# Designing a nanobody against a Devosia FDX-ACB domain-containing protein

The target is an FDX-ACB domain-containing protein from Devosia.

Target sequence: MRDYVDTLSEELIARYKLHLETFMVDLWSSAGMIEFRVGFALRSEHKLHGFTLKVGAEEAITPAERRAVIDAVFLEIEDQLDEAISSNLLELN

Starting nanobody, numbered sequentially rather than by an antibody scheme: QVQLQESGGGLVQAGGSLRLSCAVSGITSSRYLIYWYRQAPGKQRELVAIINSYGSTTYADSAKGRFTISRDNTKNTVYLQMDNLKPEDTAVYYCNAYRRRQRYWGQGTQVTVSS

Here is the predicted structure of the unmutated complex.
Amino acid sequence: MRDYVDTLSEELIARYKLHLETFMVDLWSSAGMIEFRVGFALRSEHKLHGFTLKVGAEEAITPAERRAVIDAVFLEIEDQLDEAISSNLLELN
Amino acid sequence: QVQLQESGGGLVQAGGSLRLSCAVSGITSSRYLIYWYRQAPGKQRELVAIINSYGSTTYADSAKGRFTISRDNTKNTVYLQMDNLKPEDTAVYYCNAYRRRQRYWGQGTQVTVSS
Repeated sequence: MRDYVDTLSEELIARYKLHLETFMVDLWSSAGMIEFRVGFALRSEHKLHGFTLKVGAEEAITPAERRAVIDAVFLEIEDQLDEAISSNLLELN
Repeated sequence: QVQLQESGGGLVQAGGSLRLSCAVSGITSSRYLIYWYRQAPGKQRELVAIINSYGSTTYADSAKGRFTISRDNTKNTVYLQMDNLKPEDTAVYYCNAYRRRQRYWGQGTQVTVSS
């Protein structure tokens, strides 16, 4: 799981390099759950954005299922990034 | 409103090929994931293949080397090419789209592989 998260993180940082100051994803397994904790900060503001996603471990038993969960998490991350960037641009105007 | 429609299923002899299509409507961007699942009678639904919003693909072990998932964003359609089909591939195949914490399911298309 960690290797694929690192791969997608590097690609995301490259895609958002003009906007991102900080980006991190941490994950844990506990109590039959996989937890993703996401944090990012934009260069244009001094606000840390963060959210948590939890997935039942039974949804990520196979390697393909584990990649699927990570793909879904990163789709959500990009939606959050786009929303934060859009909100920041509207405030400047 | 998001809608998915599968097509391309049918009866085929072992060793044959089929191409499934999943037409996606109600989403105006390419920012969604497409999953292909299958479910045989009396069995749990299993993941077959995924294509992410950038075109990167992932396959279950049962599909590797025989199935190819692809997407055409100009048509908002995702395909599953299935080659060298076996009787154990007989199932209802479902496409599923994931976007913004919502999942959307198609109705399924039957694939039957005779020996």

All structures and binding changes described here are computed predictions, and none has been checked by measurement.

## CDR1 and CDR2 against the target helices

Binder Tyr32, in CDR1, only grazes target Leu75. If the binder carried Y32W, would it bind more strongly? No, predicted binding stays about the same, so the starting design remains the parent sequence, the best so far and the basis for the next trial. Trp32 finds no stable contact. Binder Asn52 gains hydrogen bonds to target Tyr4 and Asp71 while CDR3 loses contacts with target Leu75 and Glu76, changes that may cancel out.

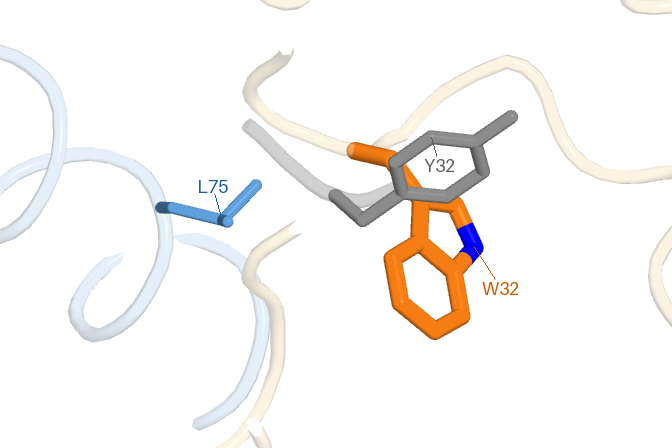
Y32W beside target Leu75, with the old side chain in gray, the new one in orange and the target in blue. In every panel, a dashed line is a polar contact in that particular model; the text counts only contacts that most of the models share.

In CDR2, binder Tyr54 lies against target Arg15 and Glu78 and hydrogen-bonds to both. Which way does affinity move with Y54E? Downward, by prediction, and the mutation is dropped. The variant cannot be placed reliably on the target, but a carboxylate would plausibly repel Glu78 while offering less surface than the ring.

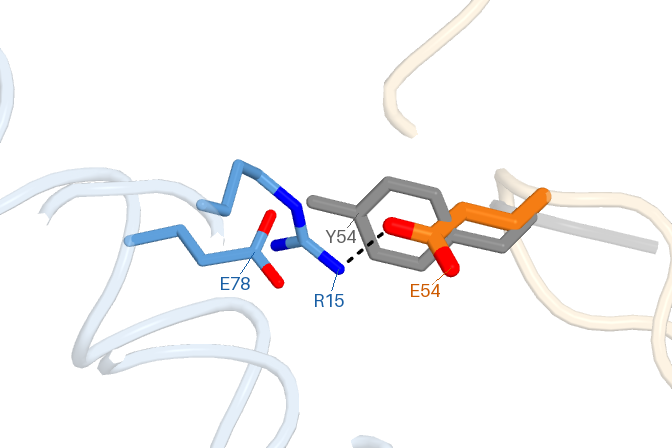
Y54E with target Arg15 and Glu78.

Binder Asn52 lightly touches target Tyr4 and Asp71, and binder Thr57 brushes target Arg67. Imagine a version differing only by N52Y and T57Q: how would its affinity compare? It is predicted to be far lower, and neither mutation is kept. No dependable binding arrangement emerges. A bulky ring at position 52 might crowd the interface, though this trial cannot separate the two mutations.

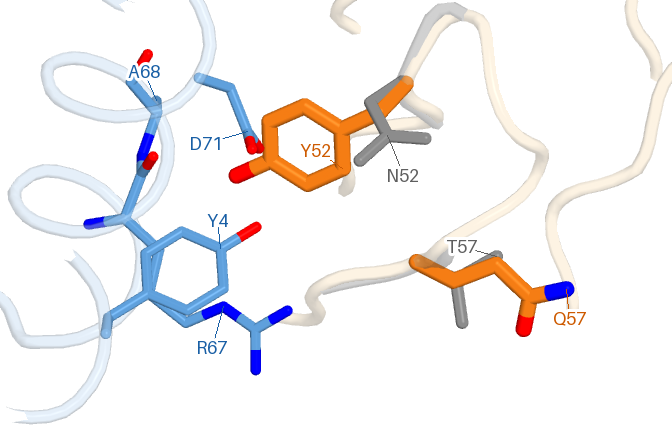
N52Y and T57Q overlaid on the parent's pose, near target Tyr4, Arg67, Ala68 and Asp71.

Y54I replaces the binder ring that meets target Arg15 and Glu78 with a branched hydrocarbon. Would this variant bind more weakly or more strongly? More weakly, the prediction says, so Tyr54 stays. The variant's placement is uncertain, but isoleucine has neither a flat face nor a hydroxyl, which suggests that hydrophobicity alone is not enough here.

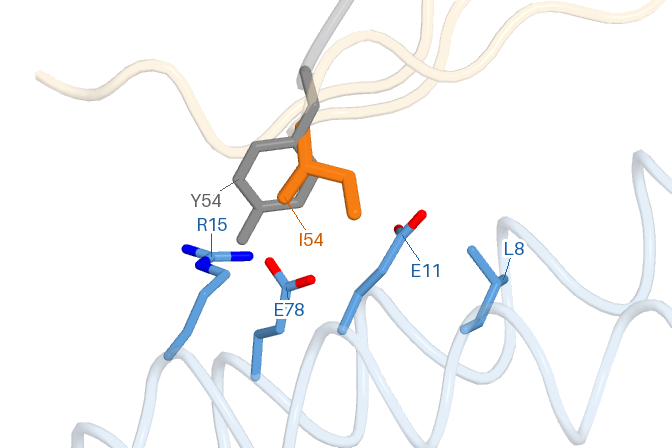
Y54I with target Leu8, Glu11, Arg15 and Glu78.

## CDR3 and the edges of the interface

Binder Ile34 has no lasting target contact, and binder Arg100 just reaches target Glu76 and Asp79. Does a variant with I34V and R100K gain or lose affinity? It gains predicted affinity and becomes the parent sequence. Val34 still makes no steady contact, while Lys100 keeps the positive charge and grazes Asp79. Binder Asn52 settles against target Asp71, and binder Arg101 eases off Glu76. These shifts do not clearly explain the gain, and neither mutation can be credited alone.

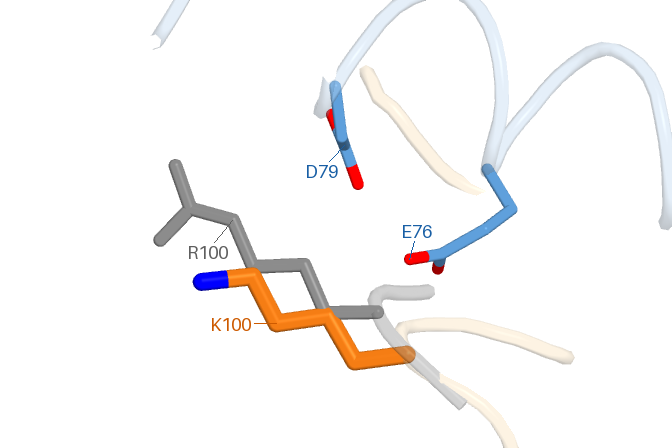
R100K beside target Glu76 and Asp79.

Binder Arg101 now makes only glancing contact with target Leu53 and Glu76. After R101K, does binding go down? No, it is predicted to stay level, and the parent sequence is unchanged. Lys101 rests against Glu76, so either positive side chain seems to suit this acidic neighbor.

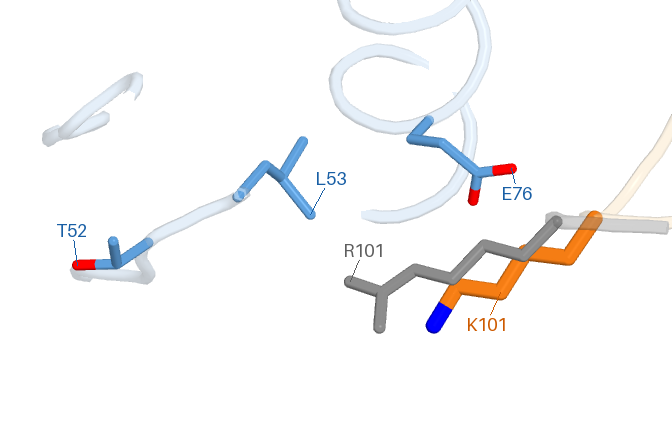
R101K with target Thr52, Leu53 and Glu76.

At the CDR2 edge, binder Thr57 has no steady partner on the target in the current parent sequence. If the binder carried T57P, would binding strengthen? Yes, it is predicted to, and the mutation is carried forward. Pro57 only brushes target Arg67. Because proline restricts the backbone, it may help by holding CDR2 in a shape suited to binding.

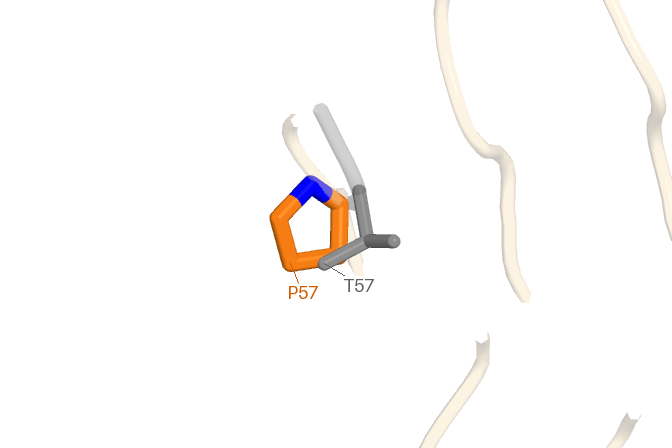
T57P in the binder, with no target residue close enough to draw.

Back in CDR3, binder Arg99 lightly touches target Leu75 and Asp79. In which direction does R99Y move affinity? The computed affinity falls, so Arg99 is retained. Tyr99 makes no lasting contact, although binder Arg101 gains packing against target Glu76. Losing a positive charge near this acidic stretch of helix is a possible cause.

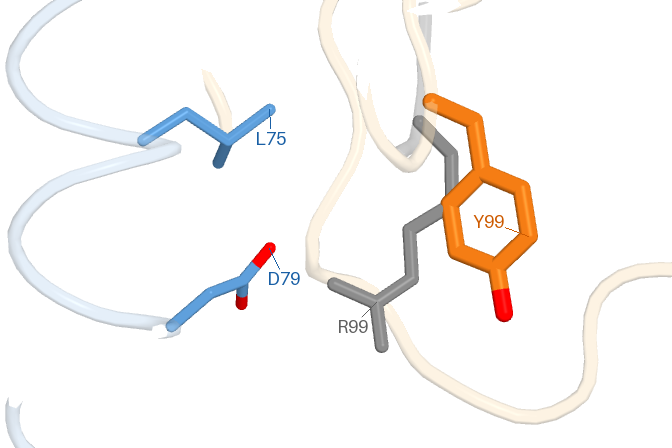
R99Y near target Leu75 and Asp79.

With Pro57 in the parent sequence, binder Arg101 forms a salt bridge with target Glu76. Picture R101K in this setting: how would affinity compare? It is predicted to be roughly unchanged, and Arg101 stays. Lys101 only skims Glu76, which suggests that this particular salt bridge adds little.

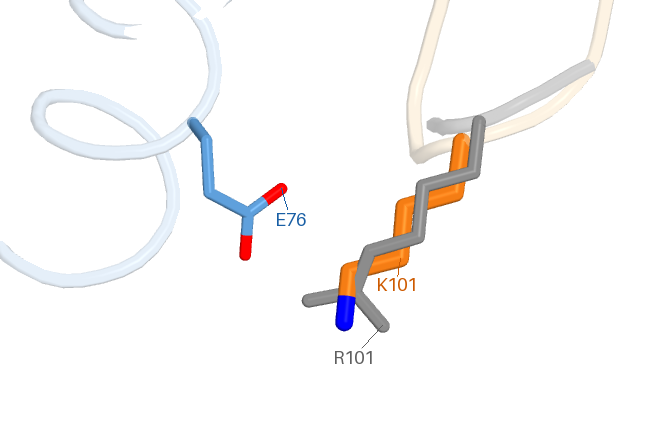
R101K beside target Glu76.

## The surface facing target Ala68 and Ala72

Binder Tyr35 makes slight contact with target Ala68 and Ala72. Would the Y35L variant bind more weakly or more strongly? More strongly, by prediction, and it becomes the parent sequence. Leu35 merely grazes Ala68, so added contact is not the explanation. Perhaps the smaller side chain lets its neighbors sit more comfortably against the helix.

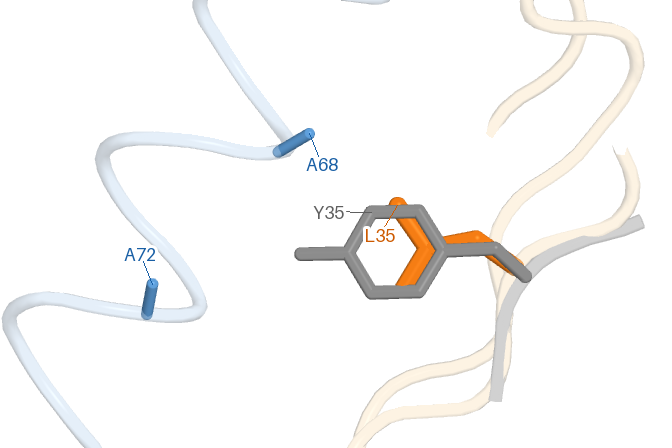
Y35L facing target Ala68 and Ala72.

Binder Ile50 rests on target Ala68, while binder Tyr98 covers target Ala72 and Leu75 and hydrogen-bonds to Glu76. Does combining I50R with Y98L gain or lose affinity? It brings a large predicted loss, and both mutations are discarded. The complex cannot be modelled with confidence. Arginine may force a charge into a snug nonpolar contact, and leucine lacks tyrosine's reach and hydroxyl, but either or both could be responsible.

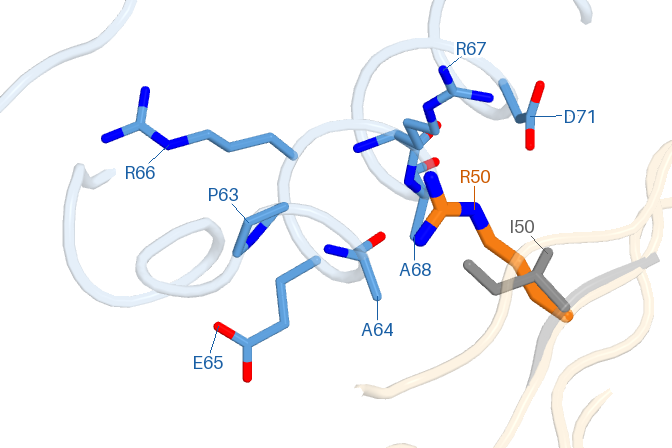
I50R overlaid on the parent's pose, near target residues including Ala64, Arg67, Ala68 and Asp71.

## The CDR2 tip and the CDR3 contacts

Binder Gly55 follows Tyr54 and has no stable target contact. After G55D, does binding go down? No, predicted binding goes up, and Asp55 joins the parent sequence. It makes no steady contact either, but other residues rearrange. Binder Asn52 gains a hydrogen bond to target Tyr4, binder Tyr54 loses one to target Arg15, and binder Arg31 leaves target Leu75 for Arg15 despite their like charges. The benefit may be indirect, through loop shape or local charge balance.

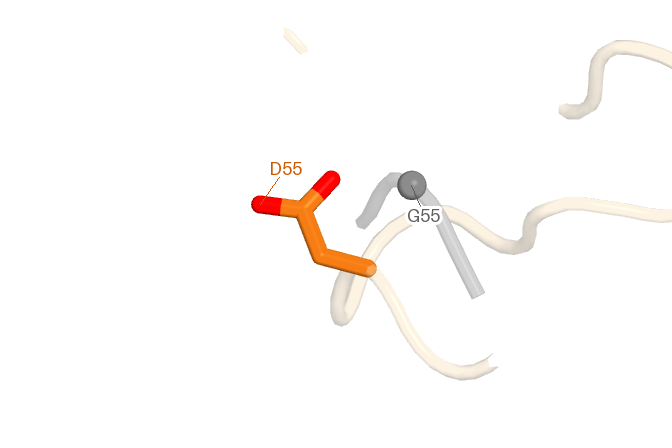
G55D in the binder, with no target residue near enough to show.

Binder Tyr98 lies across target Ala72 and Leu75. If the binder carried Y98W, would it bind more tightly? No, binding is predicted to weaken, so tyrosine is kept. Trp98 contacts target Ala68, Val69 and Ala72 but gives up Leu75, and binder Asn52 loses its hydrogen bond to target Tyr4. The larger ring seems to shift the fit along the helix.

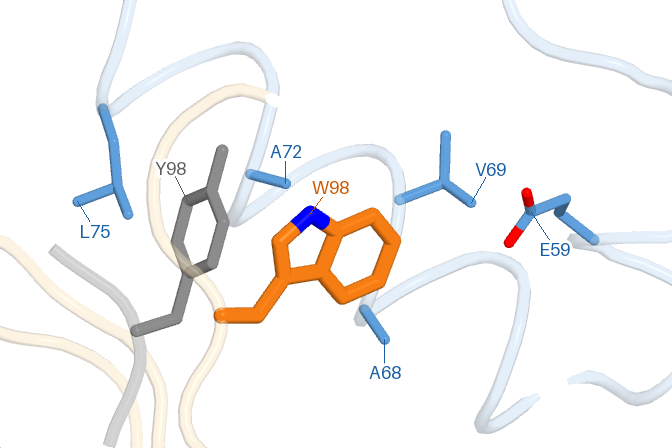
Y98W with target Glu59, Ala68, Val69, Ala72 and Leu75.

Binder Tyr54 now nestles among target Leu8, Glu11, Leu12 and Arg15, with a hydrogen bond to Glu78. Where does affinity move with Y54E in this parent sequence? Downward, as computed, and the mutation is set aside. Glu54 forms a salt bridge with Arg15, but it loses the leucine contacts and brings its negative charge close to Glu78. The new ion pair apparently cannot repay those costs.

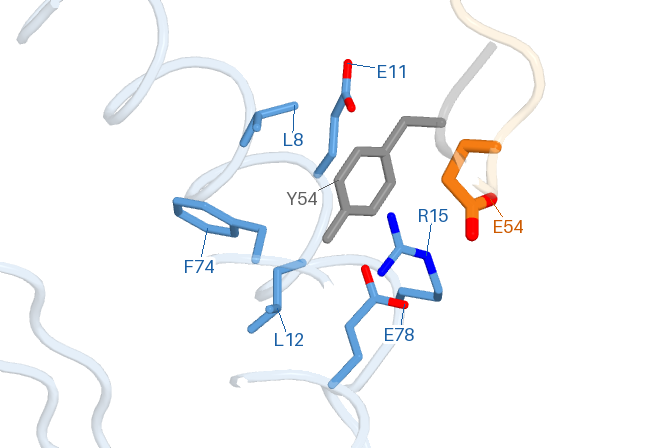
Y54E among target Leu8, Glu11, Leu12, Arg15, Phe74 and Glu78.

Binder Ser53 makes hydrogen bonds with target Arg15, including through backbone, and binder Tyr98 sits on target Ala72 and Leu75. Imagine S53A and Y98K together: how would affinity compare? It is predicted to be far lower, and the parent sequence stands. Ala53 loses those hydrogen bonds and only brushes Leu75, while Lys98 keeps just Ala72. Lost polar bonding and lost aromatic packing could both matter, and their shares are unknown.

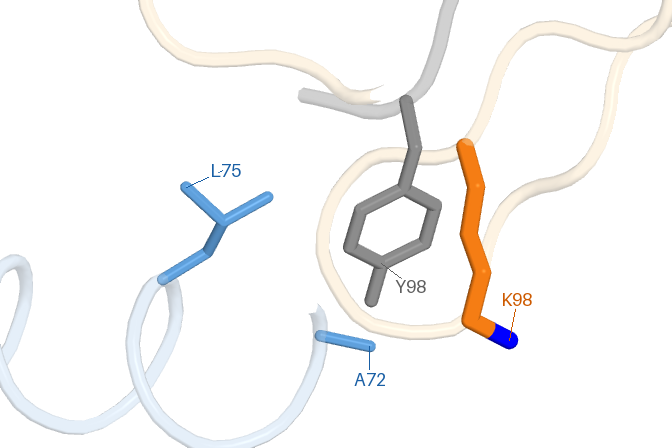
Y98K beside target Ala72 and Leu75.

Binder Arg101 now both leans on target Glu76 and forms a salt bridge with it. Would R101K bind more weakly or more strongly here? Probably neither, as the predictions are roughly equal, and Arg101 remains. Lys101 stays against Glu76 without the salt bridge, again suggesting that the exact pairing matters little.

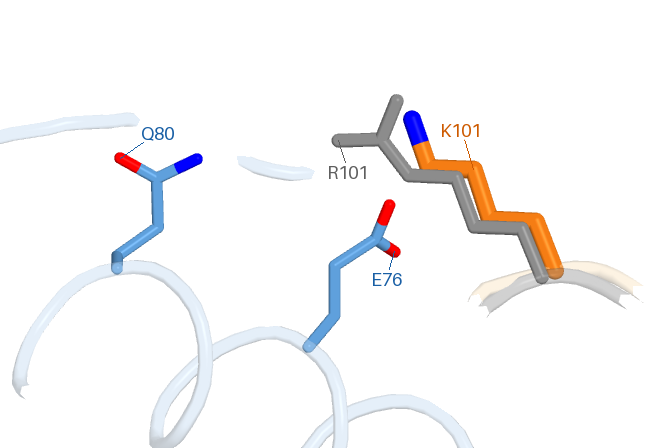
R101K with target Glu76 and Gln80.

Y54R puts a long, positive side chain where the binder's tyrosine meets target Leu8, Glu11, Leu12, Arg15 and Glu78. Does the variant gain or lose affinity? It loses predicted affinity and is not kept. Arg54 lies against the similarly charged Arg15, without the leucine contacts or the hydrogen bond to Glu78. Since acidic, aliphatic and basic replacements all fare worse, this site probably favors a neutral ring with a polar tip.

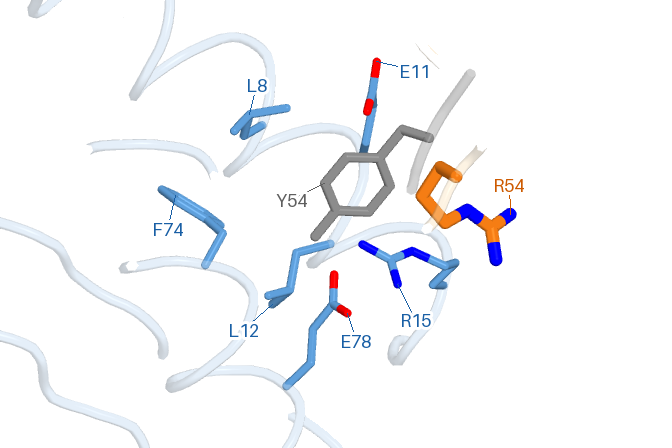
Y54R among target Leu8, Glu11, Leu12, Arg15, Phe74 and Glu78.

## The whole interface

The best design carries I34V, Y35L, G55D, T57P and R100K. It is predicted to bind far better than the starting nanobody, and its interface is modelled with confidence.

Final sequence: QVQLQESGGGLVQAGGSLRLSCAVSGITSSRYLVLWYRQAPGKQRELVAIINSYDSPTYADSAKGRFTISRDNTKNTVYLQMDNLKPEDTAVYYCNAYRKRQRYWGQGTQVTVSS

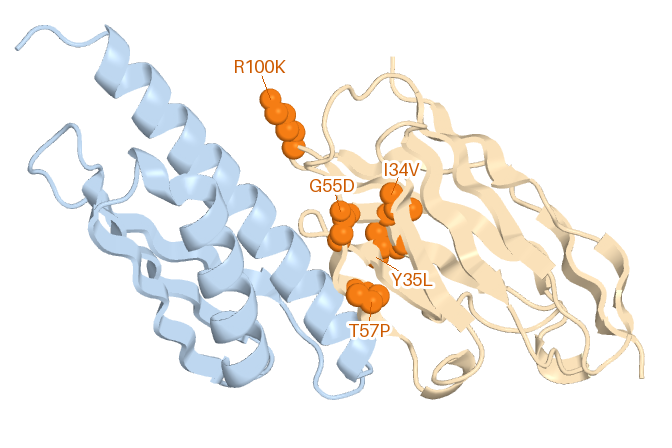
The final complex, with the target in pale blue, the binder in pale orange and side chains that differ from the start as orange spheres.

The predictions favor a binder that lays nonpolar side chains along the target helix running through Ala64, Ala68, Ala72 and Leu75. Binder Leu47, Ile50, Leu33 and Tyr98 supply that surface, with Thr58 alongside, and tyrosine suits position 98 better than tryptophan.

In CDR2, they favor binder Tyr54 against target Leu8, Leu12 and Arg15, hydrogen-bonded to Glu78. Small polar neighbors complete the patch: binder Asn52 bonds to target Tyr4 and Asp71, and binder Ser53 to target Arg15. Positive side chains meet the target's acids, with binder Arg31 pairing with target Glu78 and Asp82, and arginine or lysine at binder position 101 facing target Glu76.

The predictions argue against replacing binder Tyr54 with a charged or aliphatic residue, or trading Arg99 for tyrosine. The pairs N52Y with T57Q, I50R with Y98L, and S53A with Y98K fare worst. Every predicted gain comes from positions with little or no direct contact, so the favored approach is to preserve the main contacts and refine the residues around them.